# Nanobody mutations against a polymerase beta nucleotidyltransferase domain

The target was the polymerase beta nucleotidyltransferase domain-containing protein from Thermococcaceae.

Target sequence: MEIEEKIRKALEGHHEIIFAYLHGSFLVTEGFMDIDIAVYVDDSVRDYLEYELSLAVELERMIGKDVDVRVLNDAPPAFRYRAIKGKVILDRDPEVRLNFIERTVWEYLDYEPLERRMREEFLSSIKRV

Starting nanobody, numbered sequentially along the chain: QVQLVESGGGLVQPGGSLRLSCAASGFTVSDAILYWVRQAPGKGPEWLSHMGFKDDHKKYTDSVKGRFTISRDNAKNTLYLQMNSLKPDDTAVYYCVAFVVSPIITRYWGQGTQVTVSS

Folding the sequences together gives this model.
């Protein structure tokens, strides 16, 4: 995908980014896309809000579409979980990324109403039989 | 096709022990984050223990810490829960859960196995 490759190449130039995900509803068939990018950064990034805005502007100028950038390092568990269900587009350190996934799943399970999720998944299994 | 099949449940007296097994197919257990969950009658489900990508990345909820041990055997592609010093409050259906990371993280549930602790 041309847009995804442009994003990957731009992010590769940002050595502070350890890994990144495309997530949300970025795949649309109509030619307009809201592009959601989540990044995990090293300690050289001091101000996450400023970083998010700066990188979003850079990517929007390159792609010509709206881009939302979020830093994962201190994001809420529900957001982090949603992001890792997306597509990994940059991974400089697989061990750091897998550790992040593990920690995110642990923390997300503390927030999810497990009873509702078990019922939904169980009912889905029954419908297929 | 991903499947998780629990076994090893049954009736046991207080103070007894059981070992639950969860045989996995369709993915490699070393490529997943693995959990044990139980649901007691009339209660909501409870996450008991999990094992990360490394064998020493284990955690336990307070109610089972010191009594239950999570482990896996990569050669048999099987997750285990060793349950010691069982109490009537441990009576529940026990489920294994896998978060398979590749290609996209996906959560799978087993069918459950009944554990009954009764004098």
């Amino acid at each position: 995908m041309e847009i995804e490759e442009k994003i990957r190449k731009a992010l590769e130039g940002h050595h502070e980014i350890i890994f990144a995900y495309l997530h949300g509803s970025f795949l649309v068939t109509e030619g307009f896309m809201d592009i959601d990018i989540a990044v995990y950064v090293d300690d050289s990034v001091r101000d996450y809000l400023e970083y998010e805005l700066s990188l979003a502007v850079e990517l929007e100028r390159m792609i010509g579409k709206d881009v939302d950038v979020r830093v994962l390092n201190d994001a809420p568990p529900a957001f982090r979980y949603r992001a890792i269900k997306g597509k990994v587009i940059l991974d400089r350190d697989p061990e750091v990324r897998l550790n992040f996934i593990e920690r995110t799943v642990w923390e997300y399970l503390d927030y999810e109403p497990l009873e509702r999720r078990m019922r939904e998944e169980f009912l889905s299994s029954i419908k297929r039989v | 096709q991903v499947q998780l099949v629990e076994s090893g449940g049954g009736l046991v007296q207080p103070g007894g022990s059981l070992r639950l097994s969860c045989a996995a197919s369709g993915f490699t257990v070393s490529d997943a984050i693995l959990y044990w969950v139980r649901q007691a009658p009339g209660k909501g489900p409870e996450w008991l223990s999990h094992m990360g990508f490394k064998d020493d990345h284990k955690k336990y909820t307070d109610s089972v810490k010191g009594r239950f041990t999570i482990s896996r055997d990569n050669a048999k592609n099987t997750l285990y829960l060793q349950m010691n010093s069982l109490k009537p409050d441990d009576t529940a259906v026990y489920y294994c859960v896998a978060f398979v990371v590749s290609p996209i993280i996906t959560r799978y549930w087993g069918q459950g196995t009944q554990v009954t602790v009764s004098s």

Nothing here was measured; every structure and every effect on binding is a computed prediction.

## Gly52Asn/Arg107Ile

The Gly52Asn/Arg107Ile mutant underperformed the starting nanobody in silico. In the binder's CDR3, Arg107 had formed salt bridges with target Glu112 and Glu121, which isoleucine cannot do, while Gly52 in CDR2 had grazed target Glu102. The mutant could not be placed reliably on the target, so its contacts offered no explanation.

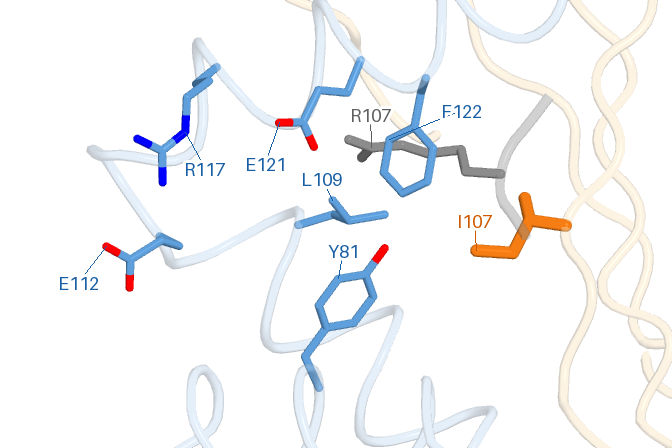
Arg107Ile near target Glu112, Arg117 and Glu121, with the old side chain gray, the new one orange and target residues blue. Only one of the repeated predictions is pictured each time, with dashes for its possible hydrogen bonds; the description keeps to bonds found in a majority of the models.

## Ile104Tyr/Arg107Glu

Ile104Tyr/Arg107Glu was predicted to boost binding and became the current lead. In CDR3, Ile104 had only brushed target Lys85 and Gly86, whereas tyrosine rested against Gly86 and Lys87. The charge reversal at 107 exchanged the old salt bridges for pairing with target Arg117, so this mixed-charge patch offered partners of either sign. Either mutation could have supplied the gain.

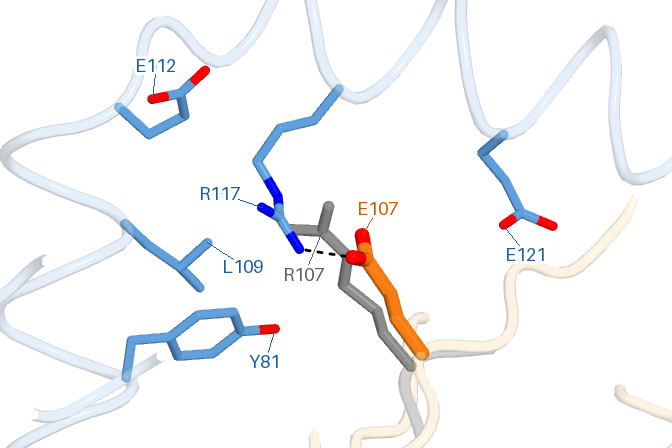
Arg107Glu with target Glu112, Arg117 and Glu121.

## Val29Leu/Pro103Asp

With Val29Leu/Pro103Asp, the nanobody was expected to be a stronger binder, and both mutations were kept. CDR1 position 29 made no lasting contact before or after. Pro103 had skimmed target Gly86, but Asp103 formed a backbone-to-backbone hydrogen bond with Val88, in a target strand. Proline lacks an amide hydrogen and restricts the backbone, so its removal plausibly allowed this pairing.

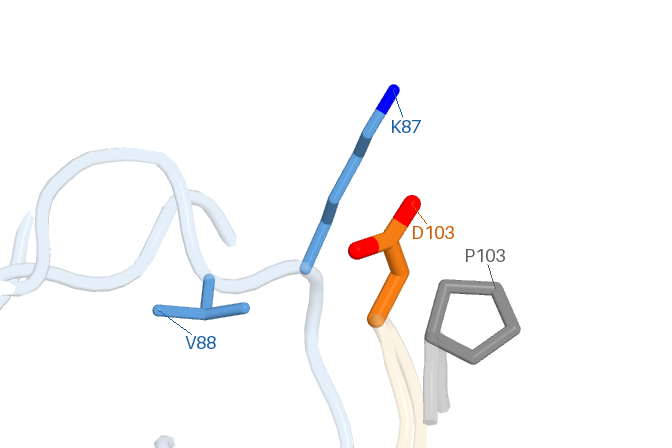
Pro103Asp beside target Lys87 and Val88.

## Gly52Leu/Phe99Ile

Gly52Leu/Phe99Ile was predicted to diminish binding sharply relative to the current lead. Phe99 in CDR3 had covered the target's helical Val105 and Leu109. Isoleucine may have covered them poorly, or leucine may have crowded the space near target Glu102, but no dependable model of the complex emerged to decide.

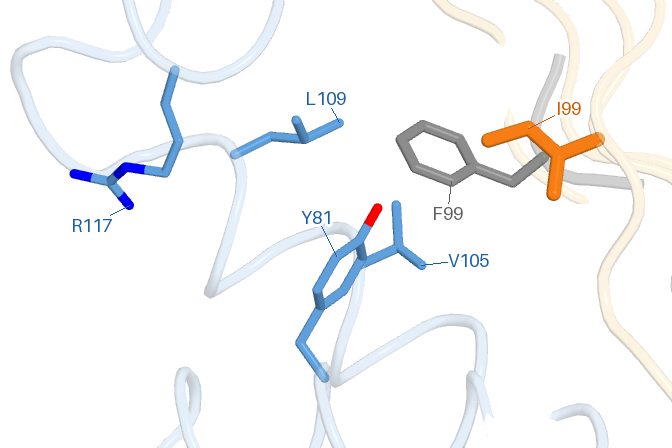
Phe99Ile with target Tyr81, Val105 and Leu109.

## Asp31Asn/Tyr104Thr

Asp31Asn/Tyr104Thr outperformed the current lead in silico and replaced it. CDR1 position 31 had no steady partner in either form. Where Tyr104 had lain against target Gly86 and Lys87, threonine hydrogen-bonded to the backbone of Lys85 and Gly86. A short hydroxyl side chain probably suited this spot, where a target helix ends and leaves backbone groups available. Binder Ile105 also gained contact with target Lys85 while leaving Ile101.

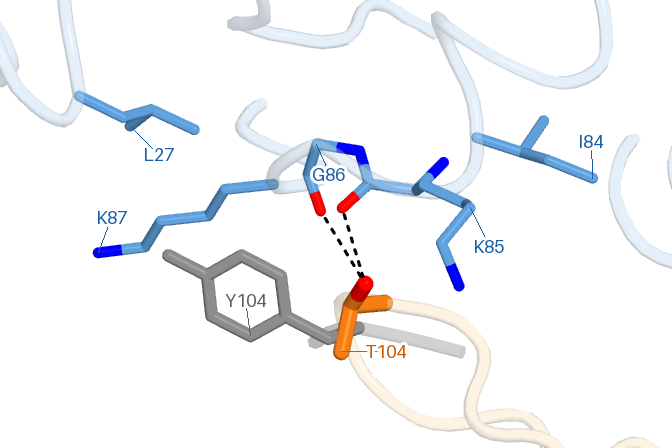
Tyr104Thr with target Lys85, Gly86 and Lys87.

## Ile105Tyr/Tyr108Asp

A much weaker binder was expected from Ile105Tyr/Tyr108Asp. Ile105 in CDR3 had sat against target Ile84 and Lys85, and tyrosine additionally reached Tyr81 and Val105. However, binder residues 103 and 104 lost their hydrogen bonds to the target backbone, suggesting that the ring displaced the loop. Position 108 made no steady contact either way, though it could have influenced loop shape.

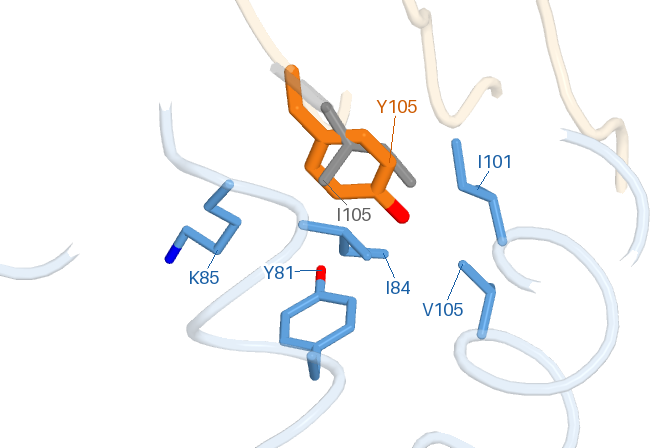
Ile105Tyr among target Tyr81, Ile84, Lys85 and Val105.

## Asn31Asp/Ile33Pro/Thr104Tyr

In silico, Asn31Asp/Ile33Pro/Thr104Tyr underperformed the current lead by a wide margin. Ile33 in CDR1 had spanned target Ile101, Glu102 and Val105, while proline touched only Glu102. Tyr104 gave up threonine's hydrogen bonds to lean on target Gly86 and Lys87 again, and position 31 remained without a partner. Since the other mutations merely restored an earlier lead's residues, proline probably added to the damage.

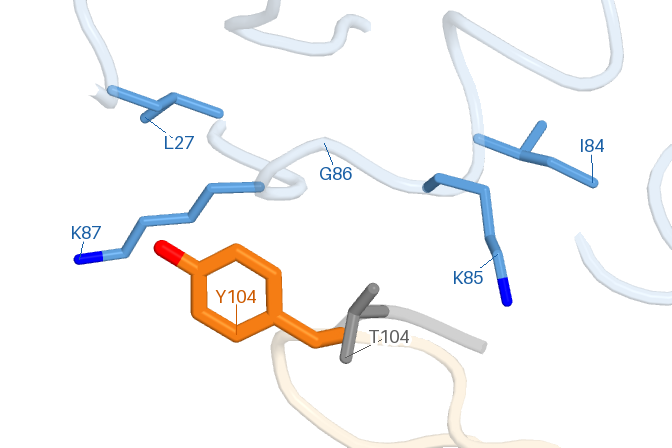
Thr104Tyr with target Lys85, Gly86 and Lys87.

## His50Asp/His57Tyr/Ile105Glu

His50Asp/His57Tyr/Ile105Glu was predicted to diminish binding greatly. In CDR2, Asp50 still touched target Trp106 but lacked histidine's hydrogen bond to it. His57 had hydrogen-bonded to target Glu102 and touched Trp106, whereas tyrosine found no steady partner. Glu105 abandoned target Ile84 and scarcely reached Lys85, as might happen to a charge in a greasy site, and binder Thr104 lost its hydrogen bonds. No single loss could be blamed.

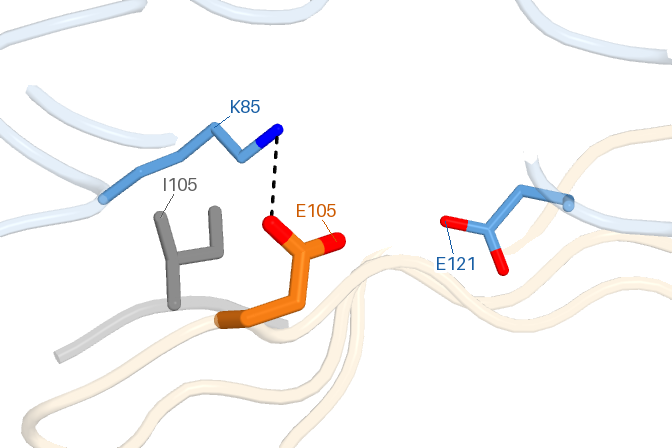
Ile105Glu with target Lys85 and Glu121, the old binder laid onto the new pose.

## Ser102Gly/Asp103Ser

The Ser102Gly/Asp103Ser mutant was expected to be a weaker binder than the current lead. CDR3 position 102 stayed at the fringe of target Val88 and Arg97. Ser103 kept the backbone bond to Val88 but no longer packed against it as Asp103 had. That loss, or glycine's added flexibility, may have been the cost.

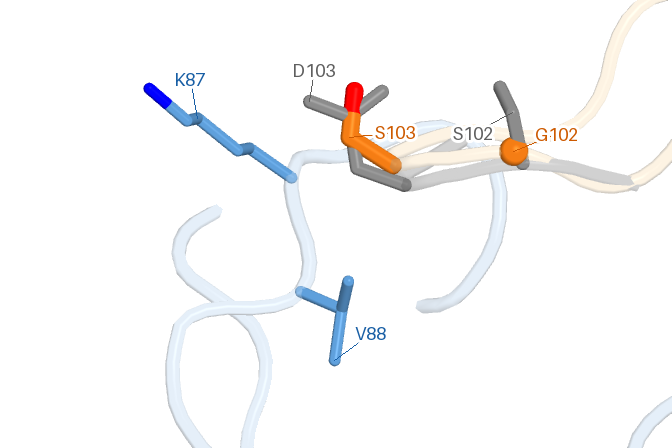
Asp103Ser and Ser102Gly beside target Lys87 and Val88.

## Tyr35Ile/Gly52Glu

Predicted binding diminished with Tyr35Ile/Gly52Glu. The ring of Tyr35 in CDR1 had covered target Val105, Trp106 and Leu109, while isoleucine barely reached Leu109. Glu52 pressed a negative charge against target Glu102, and binder His57 lost its hold on that residue. Reduced hydrophobic burial and charge repulsion were both plausible causes.

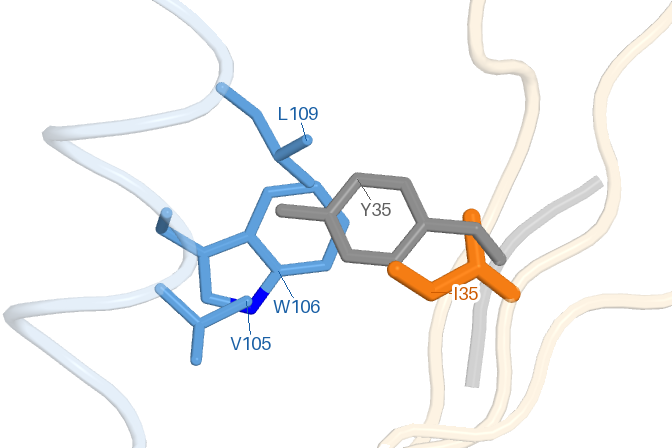
Tyr35Ile facing target Val105, Trp106 and Leu109.

## Ile33Asn/Asp103Glu

Ile33Asn/Asp103Glu underperformed in silico against the current lead. Polar Asn33 kept contact with target Glu102 but left the hydrophobic Ile101 and Val105. The longer Glu103 preserved the backbone bond to target Val88, yet packed against Lys87 instead. Binder His50 also lost its hydrogen bond to target Trp106. Poorer coverage of nonpolar surface probably contributed.

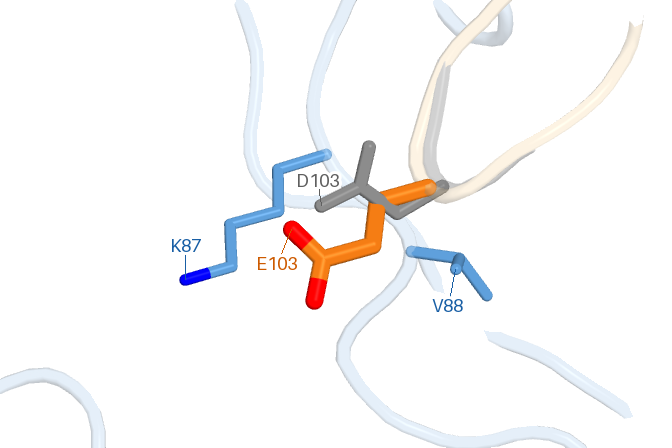
Asp103Glu beside target Lys87 and Val88.

## Ile33Leu/Thr104Tyr

For Ile33Leu/Thr104Tyr, the expectation was a weaker binder. Leucine retained isoleucine's contacts with target Ile101, Glu102 and Val105, while Tyr104 traded the hydrogen bonds to target Lys85 and Gly86 for packing on Gly86 and Lys87. That trade was the likelier cause, although binder His50 also stopped hydrogen-bonding to target Trp106.

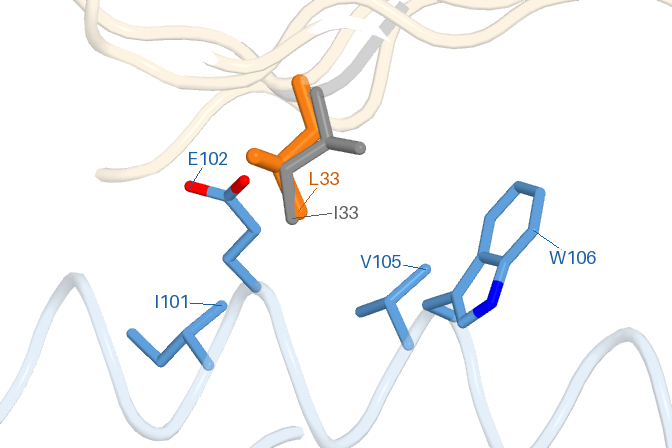
Ile33Leu with target Ile101, Glu102 and Val105.

## His50Ser/Lys54Arg/Asp103Thr

His50Ser/Lys54Arg/Asp103Thr was predicted to boost binding, and all three mutations entered the current lead. Ser50 kept the hydrogen bond and contact with target Trp106, and Thr103, a branched residue well suited to extended backbones, kept both with Val88. Arg54 in CDR2 lost lysine's salt bridge to target Glu95. Elsewhere, binder Phe53 reached target Ile101, and binder Lys59 met target Trp106 and paired with Asp110, perhaps because the small serine made room.

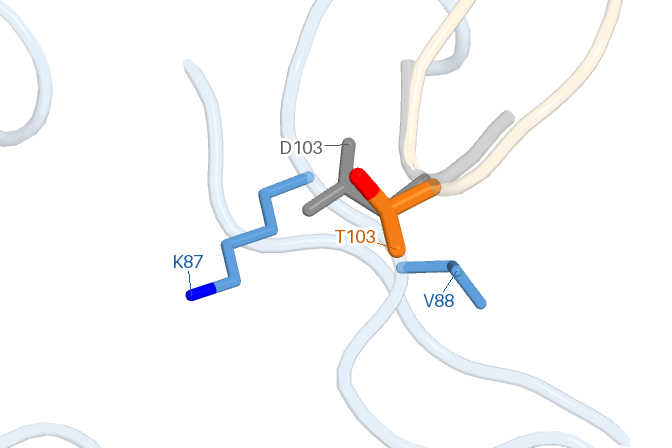
Asp103Thr beside target Lys87 and Val88.

## Ser50His/Thr103Asp

The reversion Ser50His/Thr103Asp underperformed the current lead in silico. Both positions kept their interactions with target Trp106 and Val88, but the contacts recently gained by binder Phe53 and Lys59 disappeared. Because Arg54 remained, the preceding gain seemed to depend on Ser50, Thr103 or both.

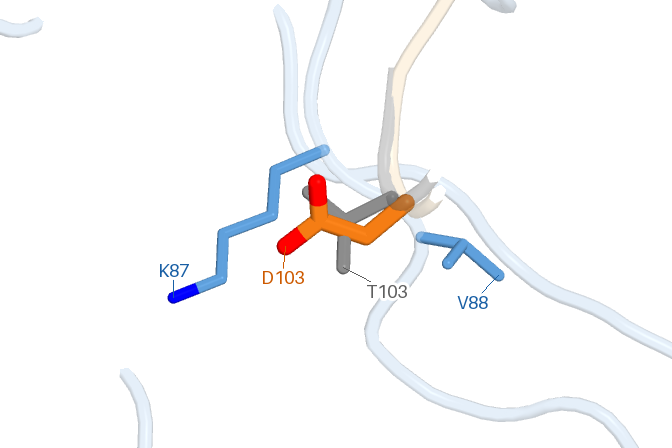
Thr103Asp beside target Lys87 and Val88.

## Phe53Met/Thr103Tyr

Phe53Met/Thr103Tyr was expected to be a weaker binder. Phe53 in CDR2 had lain across target Leu98, Ile101 and Glu102, with a backbone hydrogen bond to Glu102, whereas methionine kept only Leu98. Tyr103 retained the backbone bond to target Val88 but shifted its packing to Lys87. A flexible chain was probably a poor substitute for the broad ring at 53.

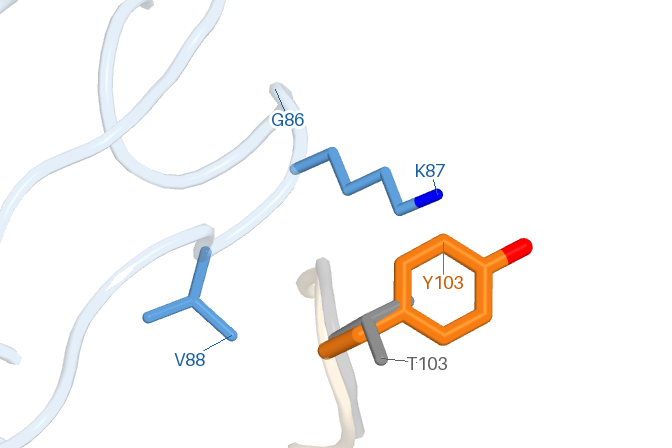
Thr103Tyr with target Gly86, Lys87 and Val88.

## Ser50His/Thr104Arg

A steep drop in binding was predicted for Ser50His/Thr104Arg. Arg104 replaced threonine's hydrogen bonds with glancing contacts along target Ile84 to Lys87, a lysine-bearing stretch unlikely to welcome positive charge. His50 touched target Trp106 without hydrogen-bonding to it. Binder Phe53 lost target Ile101 and its bond to Glu102, and binder Lys59 lost its salt bridge to target Asp110.

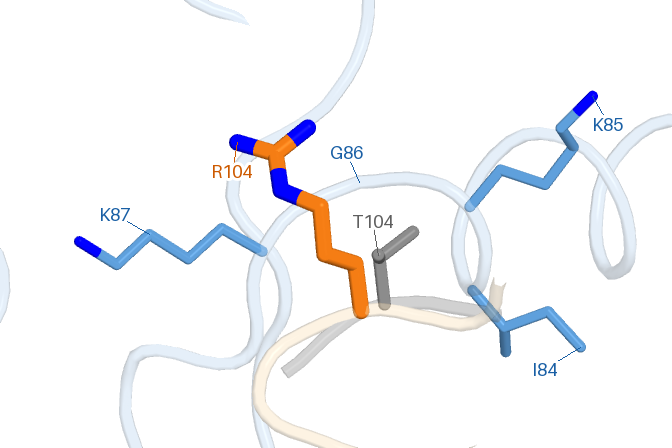
Thr104Arg with target Ile84, Lys85, Gly86 and Lys87.

## Phe53Val/Thr103Arg

Phe53Val/Thr103Arg heavily underperformed the current lead in silico. The smaller Val53 kept target Leu98 and the backbone bond to Glu102 but lost its packing on Ile101 and Glu102. Arg103 preserved the interactions with target Val88 while bringing positive charge close to Lys87. Binder Ser50 also lost its hydrogen bond to target Trp106. Lost coverage and repulsion may have acted together.

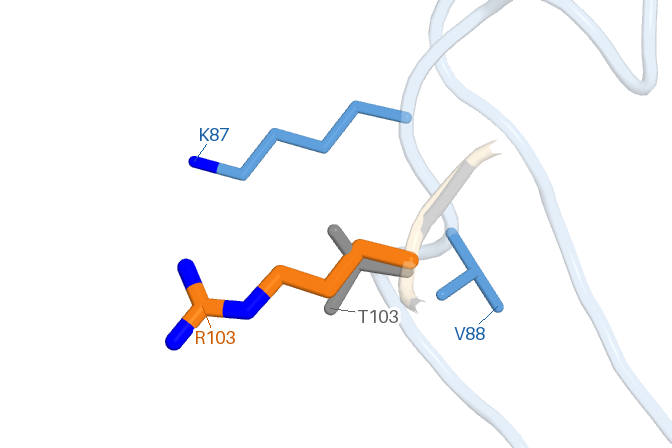
Thr103Arg beside target Lys87 and Val88.

## What the predictions favored

The best design came from the His50Ser/Lys54Arg/Asp103Thr mutant. It had a confidently modelled interface and was expected to be a far stronger binder than the starting nanobody, from which it differed by Val29Leu/Asp31Asn/His50Ser/Lys54Arg/Pro103Thr/Ile104Thr/Arg107Glu.

Final sequence: QVQLVESGGGLVQPGGSLRLSCAASGFTLSNAILYWVRQAPGKGPEWLSSMGFRDDHKKYTDSVKGRFTISRDNAKNTLYLQMNSLKPDDTAVYYCVAFVVSTTITEYWGQGTQVTVSS

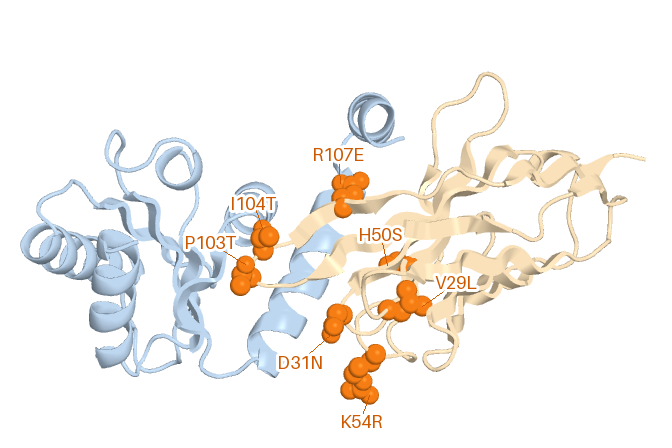
The final complex, with the target pale blue, the binder pale orange and side chains that differ from the start as orange spheres.

Mutations always came in groups, so preferences at single positions remained inferences. Against the target's helical face from Leu98 to Leu109, the predictions favored aromatic rings at binder positions 35, 53 and 99 and isoleucine at 33. Polar binder residues bordered this patch: Ser50 bonded to target Trp106, His57 to Glu102 and Lys59 to Asp110. The unmutated framework residues Pro45, Trp47, Tyr95 and Trp109 together covered target Leu114 and Met118.

In CDR3, the predictions favored threonine at 103, its backbone paired with target Val88, and at 104, bonded to the backbone of target Lys85 and Gly86. They also favored a compact hydrophobe at 105 against target Ile84, and accepted glutamate at 107 opposite target Arg117, despite nearby Glu121.

They argued against proline at binder position 103, long or bulky residues at 103 and 104, especially arginine near target Lys87, and tyrosine or glutamate at 105. They likewise discouraged enlarging the binder's Gly52 beside target Glu102, or giving up the rings that covered the target helix.